Biochemist: The target is a phage tail assembly protein from Brevibacillus.

Target sequence: MKLPLPLEKPLKVDDKEITSLTFDFDKLTGADIINATNEARQISGYSPNEMQSSTFRAVLAAKACGVLYHDLLKLGARDFFRAVTAAHAFLLGMDLKEMEEIEKTEE

Starting nanobody: QWQLVESGGGLVQAGGSLRLSCTASGFTFSRYLMGWYRQTAGNEREWVAFILPGGFPLYADSVKGRFTISRDNAKNTVYLQMNSLKPEDTAVYYCAAMRIFRPDSSWGQGTPVTVSS

Predicted starting complex, target first:
Amino acid sequence: MKLPLPLEKPLKVDDKEITSLTFDFDKLTGADIINATNEARQISGYSPNEMQSSTFRAVLAAKACGVLYHDLLKLGARDFFRAVTAAHAFLLGMDLKEMEEIEKTEE
Amino acid sequence: QWQLVESGGGLVQAGGSLRLSCTASGFTFSRYLMGWYRQTAGNEREWVAFILPGGFPLYADSVKGRFTISRDNAKNTVYLQMNSLKPEDTAVYYCAAMRIFRPDSSWGQGTPVTVSS
């Protein structure tokens, strides 16, 4: 299930402008989780609760939307938090599709 | 007009407690993530805690176990109970409203919190 996350401020990656992140958490595997844990450890060091860390959630968010962690850090603060929160809600087993639908009805 | 009004900041000794409140108007409060960012002198702004529309709380690693966020949709108010405060919690705390899958967001003017050692 692909979930679009429109950005408040476009993200520049090389000579491209990205105006929306597309999250696909359903394609992530156990290998992706292990790789995200290892990457977060290299960035922030070991933590007993690594899968609850802000760094791990950001790395996972980057994997889920197909960008590099470093490029994700270039997002405006609110857009970065939105991306990390989507990853956090996924890890908690929340229904992201339902959440998106609830937000749509506020038009 | 969207409005977010913070209150409850102040000066407190390390180990003490404060309760922040943020009252919202001008939007459908129950549909938004509500919470706080903070900004310390010389540091970047960091998120602290947010609570989803359904009431599920999210905490930054640095405050987990010490801070508790809650919301009262009938009063359009979100609360942050801050316990076991440390000098590194000293910051201006900004109330914020946002949605994950929509690019609209707003935040308040900030309420200063100073934790003395």
């Amino acid at each position: 299930m692909k979930l679009p996350l429109p950005l408040e401020k476009p993200l520049k990656v090389d000579d491209k402008e990205i105006t929306s992140l597309t999250f696909d958490f359903d394609k992530l595997t156990g290998a992706d989780i292990i790789n995200a844990t290892n990457e977060a450890r290299q960035i922030s060091g070991y933590s007993p609760n690594e899968m609850q860390s802000s760094t791990f959630r950001a790395v996972l968010a980057a994997k889920a939307c197909g960008v590099l962690y470093h490029d994700l850090l270039k997002l405006g603060a609110r857009d970065f938090f939105r991306a990390v929160t989507a990853a956090h809600a996924f890890l908690l087993g929340m229904d992201l599709k339902e959440m998106e639908e609830i937000e749509k009805t506020e038009e | 007009q969207w409005q977010l009004v913070e209150s409850g900041g102040g000066l407190v000794q390390a180990g003490g407690s404060l309760r922040l409140s943020c009252t919202a108007s001008g939007f459908t409060f129950s549909r938004y993530l509500m919470g706080w960012y903070r900004q310390t002198a010389g540091n970047e702004r960091e998120w602290v805690a947010f609570i989803l529309p359904g009431g599920f709380p999210l905490y930054a690693d640095s405050v987990k176990g010490r801070f508790t966020i809650s919301r009262d949709n009938a009063k359009n108010t979100v609360y942050l109970q801050m316990n076991s405060l440390k000098p590194e919690d000293t910051a201006v705390y900004y109330c914020a409203a946002m949605r994950i899958f929509r690019p609209d967001s707003s935040w308040g003017q900030g309420t200063p919190v100073t934790v003395s050692s």

Structural biologist: All structures and binding outcomes here are predictions, with no measurements behind them.

Biochemist: The first step mutates the nanobody with M98I/F101R. What happens?

Structural biologist: Binder M98 rests against target R78 and F81, and F101 against target L3, M99, E100 and E103. Predicted binding is about unchanged, so the parent sequence stays. In a different pose, I98 makes little contact, while R101 forms salt bridges with target E100 and E107 but approaches the positive K104. New attractions may offset lost hydrophobic packing.

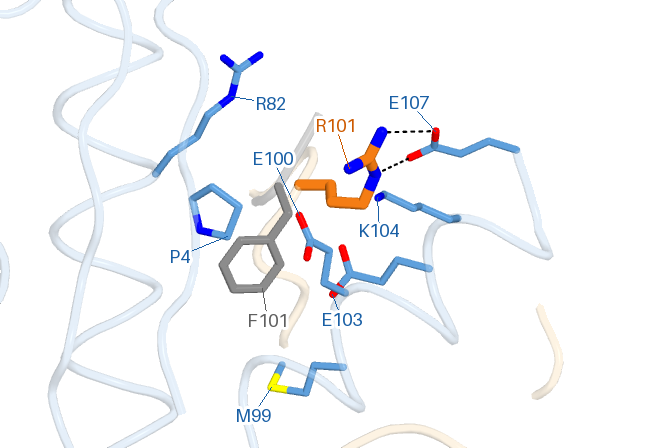
F101R near target E100, K104 and E107, with the old side chain gray, the new one orange and target residues blue. These views use one predicted model apiece and draw its polar contacts as dashes; only those that persist from model to model count as bonds in the text.

Biochemist: What about L58F/R102T?

Structural biologist: Binder L58 touches target H88; R102 touches target K104 and hydrogen-bonds through its backbone to R82. The pair is a predicted gain and becomes the parent sequence. The pose shifts, putting F58 against target L92 and M94, while T102 hydrogen-bonds to target E103. The ring plausibly suits that hydrophobic patch, though this step cannot separate the mutations.

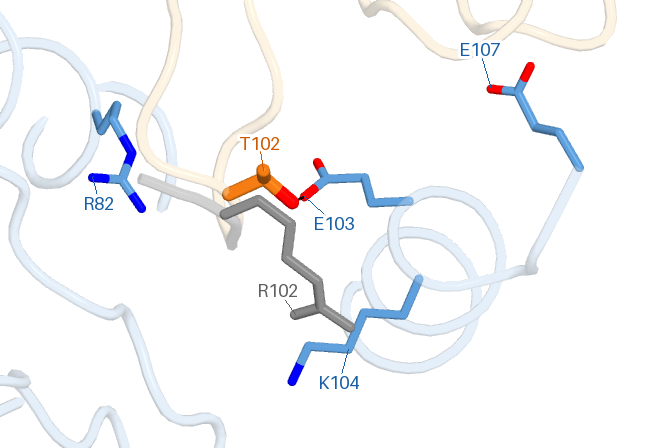
R102T beside target R82, E103 and K104.

Biochemist: And P103F?

Structural biologist: Binder P103, in CDR3, lies against target E8 and R82. The mutation is predicted to be highly damaging. No reliable pose emerges; perhaps the loop needs proline's rigidity, or has no room for phenylalanine.

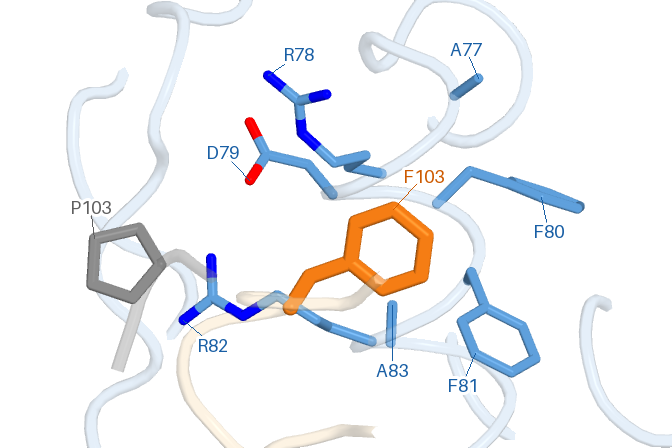
P103F overlaid on the parent pose, near target R78, F81 and R82.

Biochemist: How does I100L/P103F fare?

Structural biologist: Alongside that proline, this changes binder I100, which contacts target T85 and A86 and makes backbone hydrogen bonds to R82 and E103. The variant is a far poorer predicted binder, with no dependable pose. P103F alone could account for that, so leucine's effect is unknown.

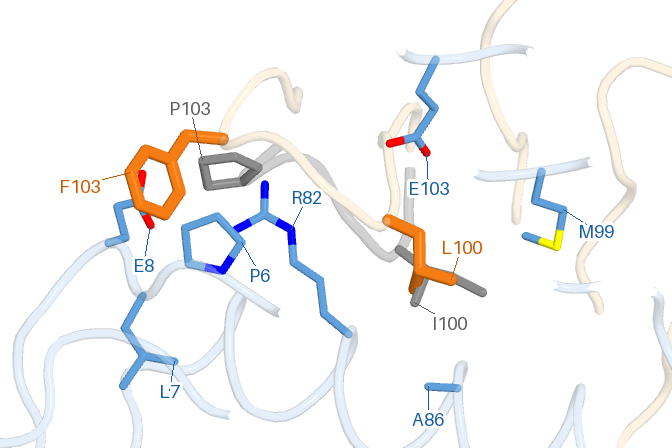
I100L/P103F with target E8, R82, A86 and E103.

Biochemist: What does L33P do?

Structural biologist: Binder L33, in CDR1, touches target M99. The predicted loss is large. Proline keeps no consistent target contact, so the mutation probably costs hydrophobic packing, and its constrained backbone may also distort the loop.

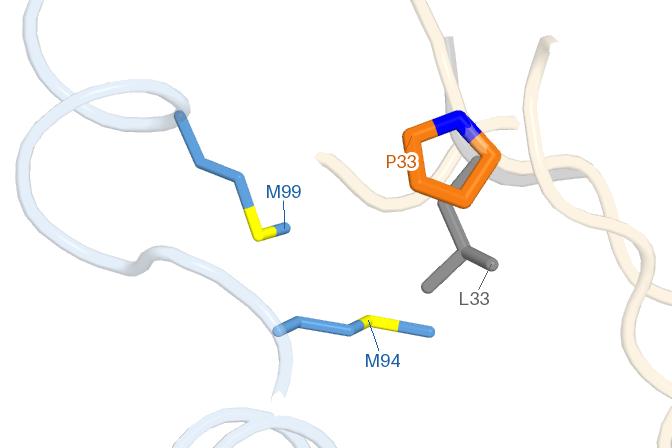
L33P near target M94 and M99, with the parent overlaid on the new pose.

Biochemist: And the reversion F58L?

Structural biologist: Binder F58, in CDR2, covers target L92 and M94. The revertant is predicted to bind more weakly. Leucine returns to target H88, and binder W47 loses target L92. Since binder T102 stays, this isolates a benefit from phenylalanine, probably its broader reach over the hydrophobic patch.

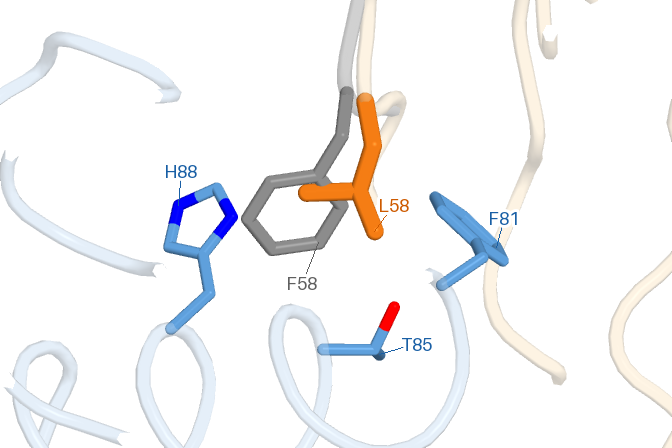
F58L near target F81, T85 and H88, with the parent overlaid on the new pose.

Biochemist: What comes of D104T/S105D?

Structural biologist: Both lie at the interface edge: binder D104 grazes target R82, and S105 grazes target R78 and F81. The pair is predicted to impair binding severely. T104 only brushes target E8, D105 has no stable partner, and in the shifted pose binder W47 leaves target H88 and L92. The cost may be indirect, through the shape of CDR3.

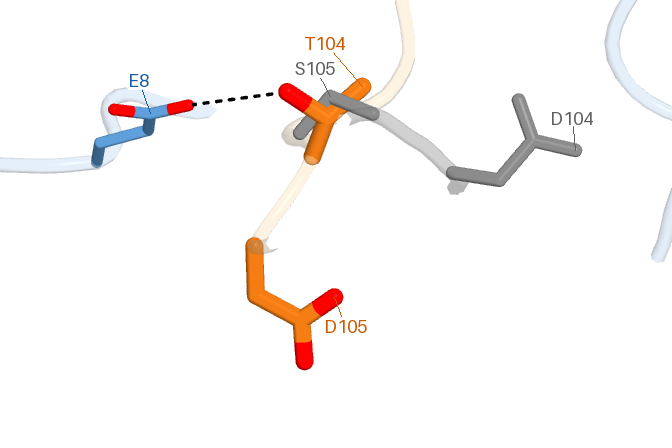
D104T/S105D near target E8, with the parent overlaid on the new pose.

Biochemist: How about F58V?

Structural biologist: This replaces the binder's ring on target L92 and M94, and brings a large predicted loss. Valine retains L92 but not M94, while binder W47 and Y37 lose target L92 and F81, respectively. A short, branched side chain seems unable to span the patch, despite being hydrophobic.

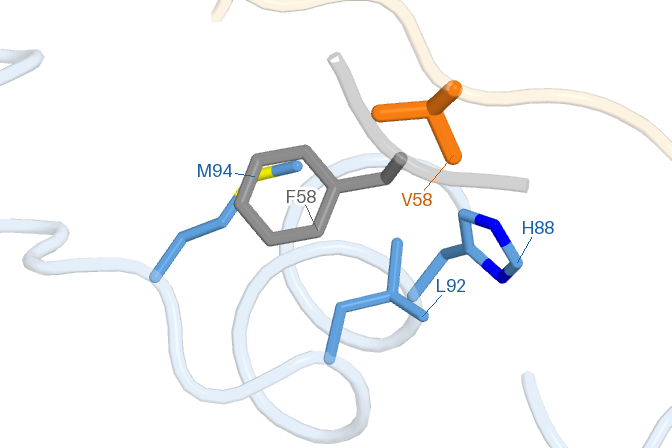
F58V beside target H88, L92 and M94.

Biochemist: What happens with R31Y/R99G?

Structural biologist: Binder R31 forms a salt bridge with target E107 and hydrogen-bonds to the backbone of I102 and T105; binder R99 leans on target E103. The result is a poorer predicted binder. The pose shifts, Y31 hydrogen-bonds to target E98 and touches M99 and I102, and the G99 backbone bonds to target R82. Either the missing salt bridge or glycine's flexibility could be responsible.

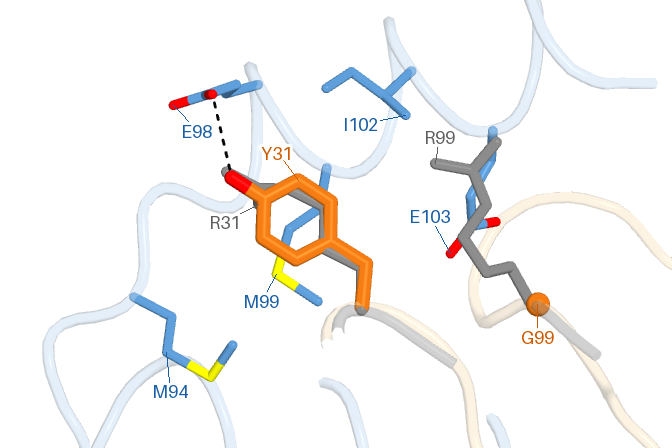
R31Y/R99G near target E98, M99, I102 and E103, with the parent overlaid on the new pose.

Biochemist: And R99N/P103G?

Structural biologist: Binder R99 contacts target E103, and P103 contacts target E8 and R82. This variant is predicted to bind much more weakly and cannot be placed with confidence. Exchanging proline for glycine may loosen CDR3, but the asparagine could contribute too.

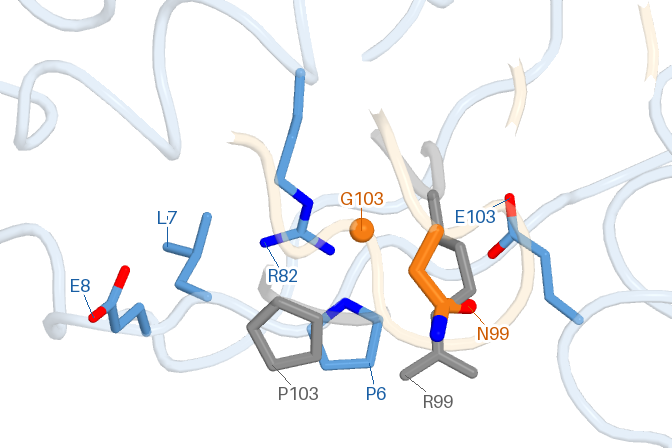
R99N/P103G overlaid on the parent pose, near target E8, R82 and E103.

Biochemist: What about S105E?

Structural biologist: Binder S105 only skims target R78 and F81. Glutamate is predicted to be very damaging, leaving no trustworthy pose. The contacts don't explain this, since a nearby arginine might be expected to welcome an acid.

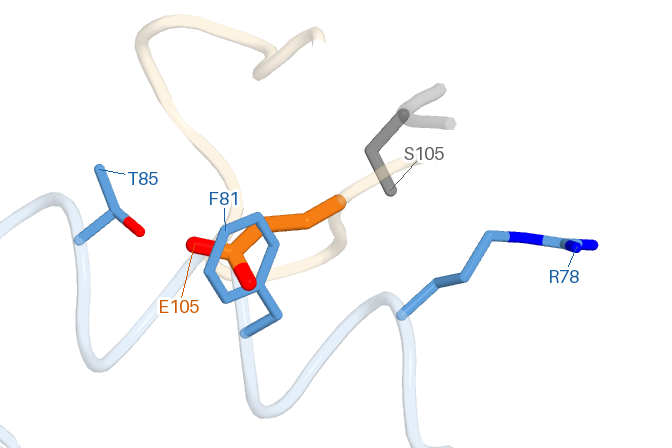
S105E overlaid on the parent pose, near target R78, F81 and T85.

Biochemist: How does F50T/F58I do?

Structural biologist: Both binder rings sit on target L92 and M94, and F50 also reaches H88. A large predicted loss follows. T50 makes no lasting contact, and I58 meets target H88 instead. Stripping the aromatic cover from this patch is the likely cause, though each mutation's share is unknown.

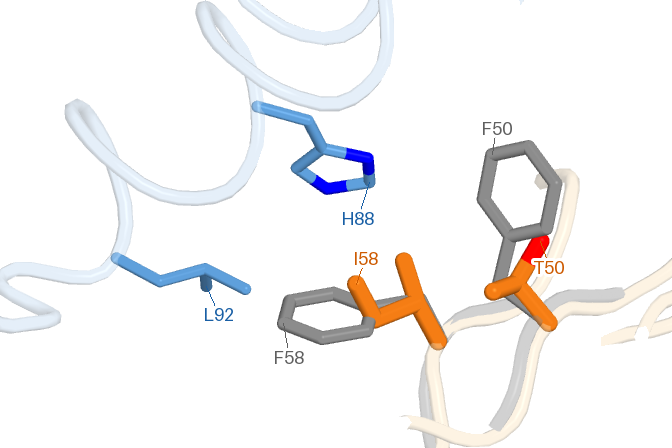
F50T/F58I near target H88 and L92, with the parent overlaid on the new pose.

Biochemist: And M98L?

Structural biologist: Binder M98, in CDR3, touches target F81 and T85. The mutant is predicted to bind more tightly and becomes the parent sequence. Leucine keeps only F81, so added contacts are not the explanation. Being less flexible than methionine, it may settle against the aromatic ring at a lower cost.

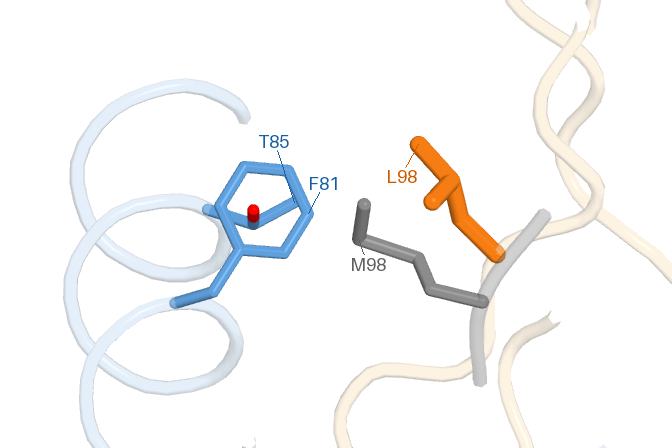
M98L beside target F81 and T85.

Biochemist: What does R31S do?

Structural biologist: Binder R31 lies along target I102 and T105 and pairs with E107. Serine is predicted to impair binding greatly. The pose shifts, and S31 touches only target E106. As with the tyrosine variant, the salt bridge is gone, suggesting that this acidic end of the target favors a long, positive side chain.

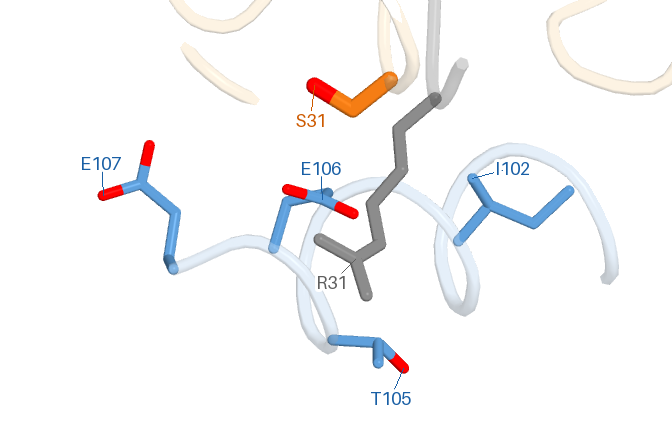
R31S with target I102, T105, E106 and E107.

Biochemist: What comes of F58Y/F101E?

Structural biologist: Binder F58 meets target L92 and M94, while F101 nestles among target L3, L96, M99, E100 and E103. This is a far poorer predicted binder, without a credible pose. Glutamate may be repelled by the target's acids, where arginine was tolerated in the first step, but tyrosine's added hydroxyl could also hurt.

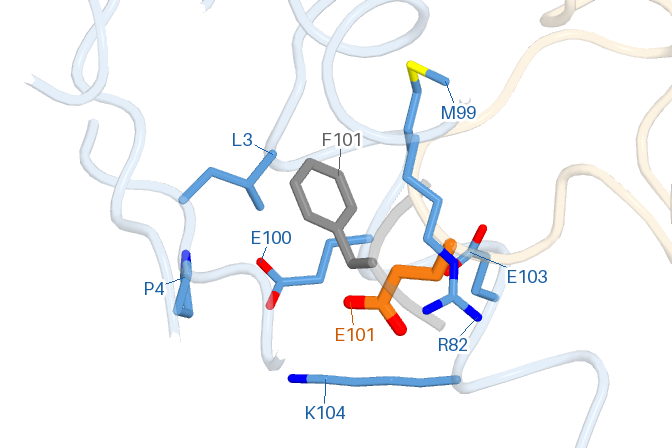
F101E near target L3, M99, E100 and E103.

Biochemist: And F58L/F101Y?

Structural biologist: The same binder rings change, one from the target's L92 patch, the other from the site around L3 and M99. The predicted loss is large. L58 keeps target L92, while Y101 hydrogen-bonds to the backbone of target P4 and leaves L3, L96 and M99. The pose shifts, and binder R31 loses its salt bridge. F58L alone cost less in an earlier parent, so the hydroxyl may add harm by drawing the ring away from its hydrophobic neighbors.

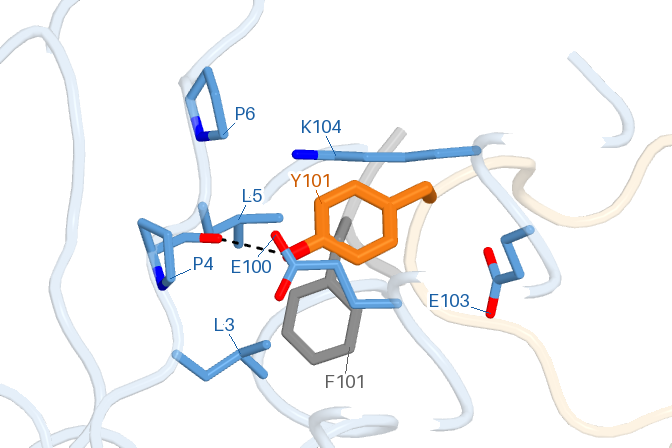
F101Y with target L3, P4, L5, E100 and E103.

Biochemist: Which design is best overall?

Structural biologist: The one carrying L58F/M98L/R102T, a far better predicted binder than the start, with a confidently modelled interface.

Its sequence: QWQLVESGGGLVQAGGSLRLSCTASGFTFSRYLMGWYRQTAGNEREWVAFILPGGFPFYADSVKGRFTISRDNAKNTVYLQMNSLKPEDTAVYYCAALRIFTPDSSWGQGTPVTVSS

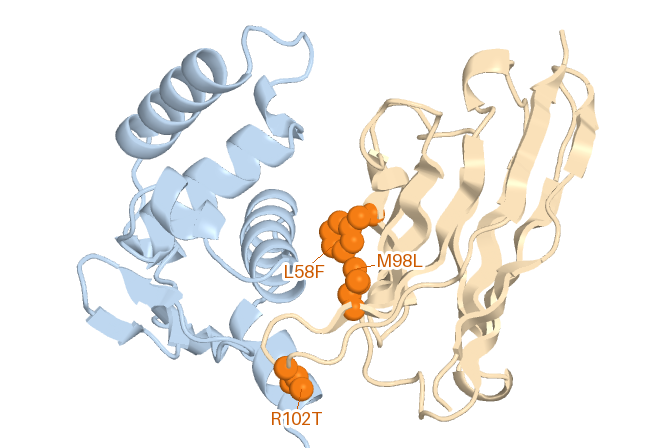
The final complex, with the target pale blue, the binder pale orange and side chains that differ from the start as orange spheres.

Biochemist: So what does this target want from a binder?

Structural biologist: The predictions favor aromatic cover over target H88, L92 and M94, supplied by binder W47, F50 and F58, with the clearest evidence for F58. They favor leucine at binder 98 against target F81, leucine at 33 against target M99, and arginine at 31 reaching target E107. In CDR3, I100, F101 and T102 hold target E103 through backbone hydrogen bonds, F101 fills a partly hydrophobic site, and P103 probably shapes the loop. Threonine's own contribution is not isolated.

They disfavor smaller aliphatic residues at binder 58, proline at 33, serine at 31, replacing P103, and acids at 105, even though the serine there hardly meets the target. Glutamate or tyrosine at 101 also looks risky, although each appears only alongside another mutation.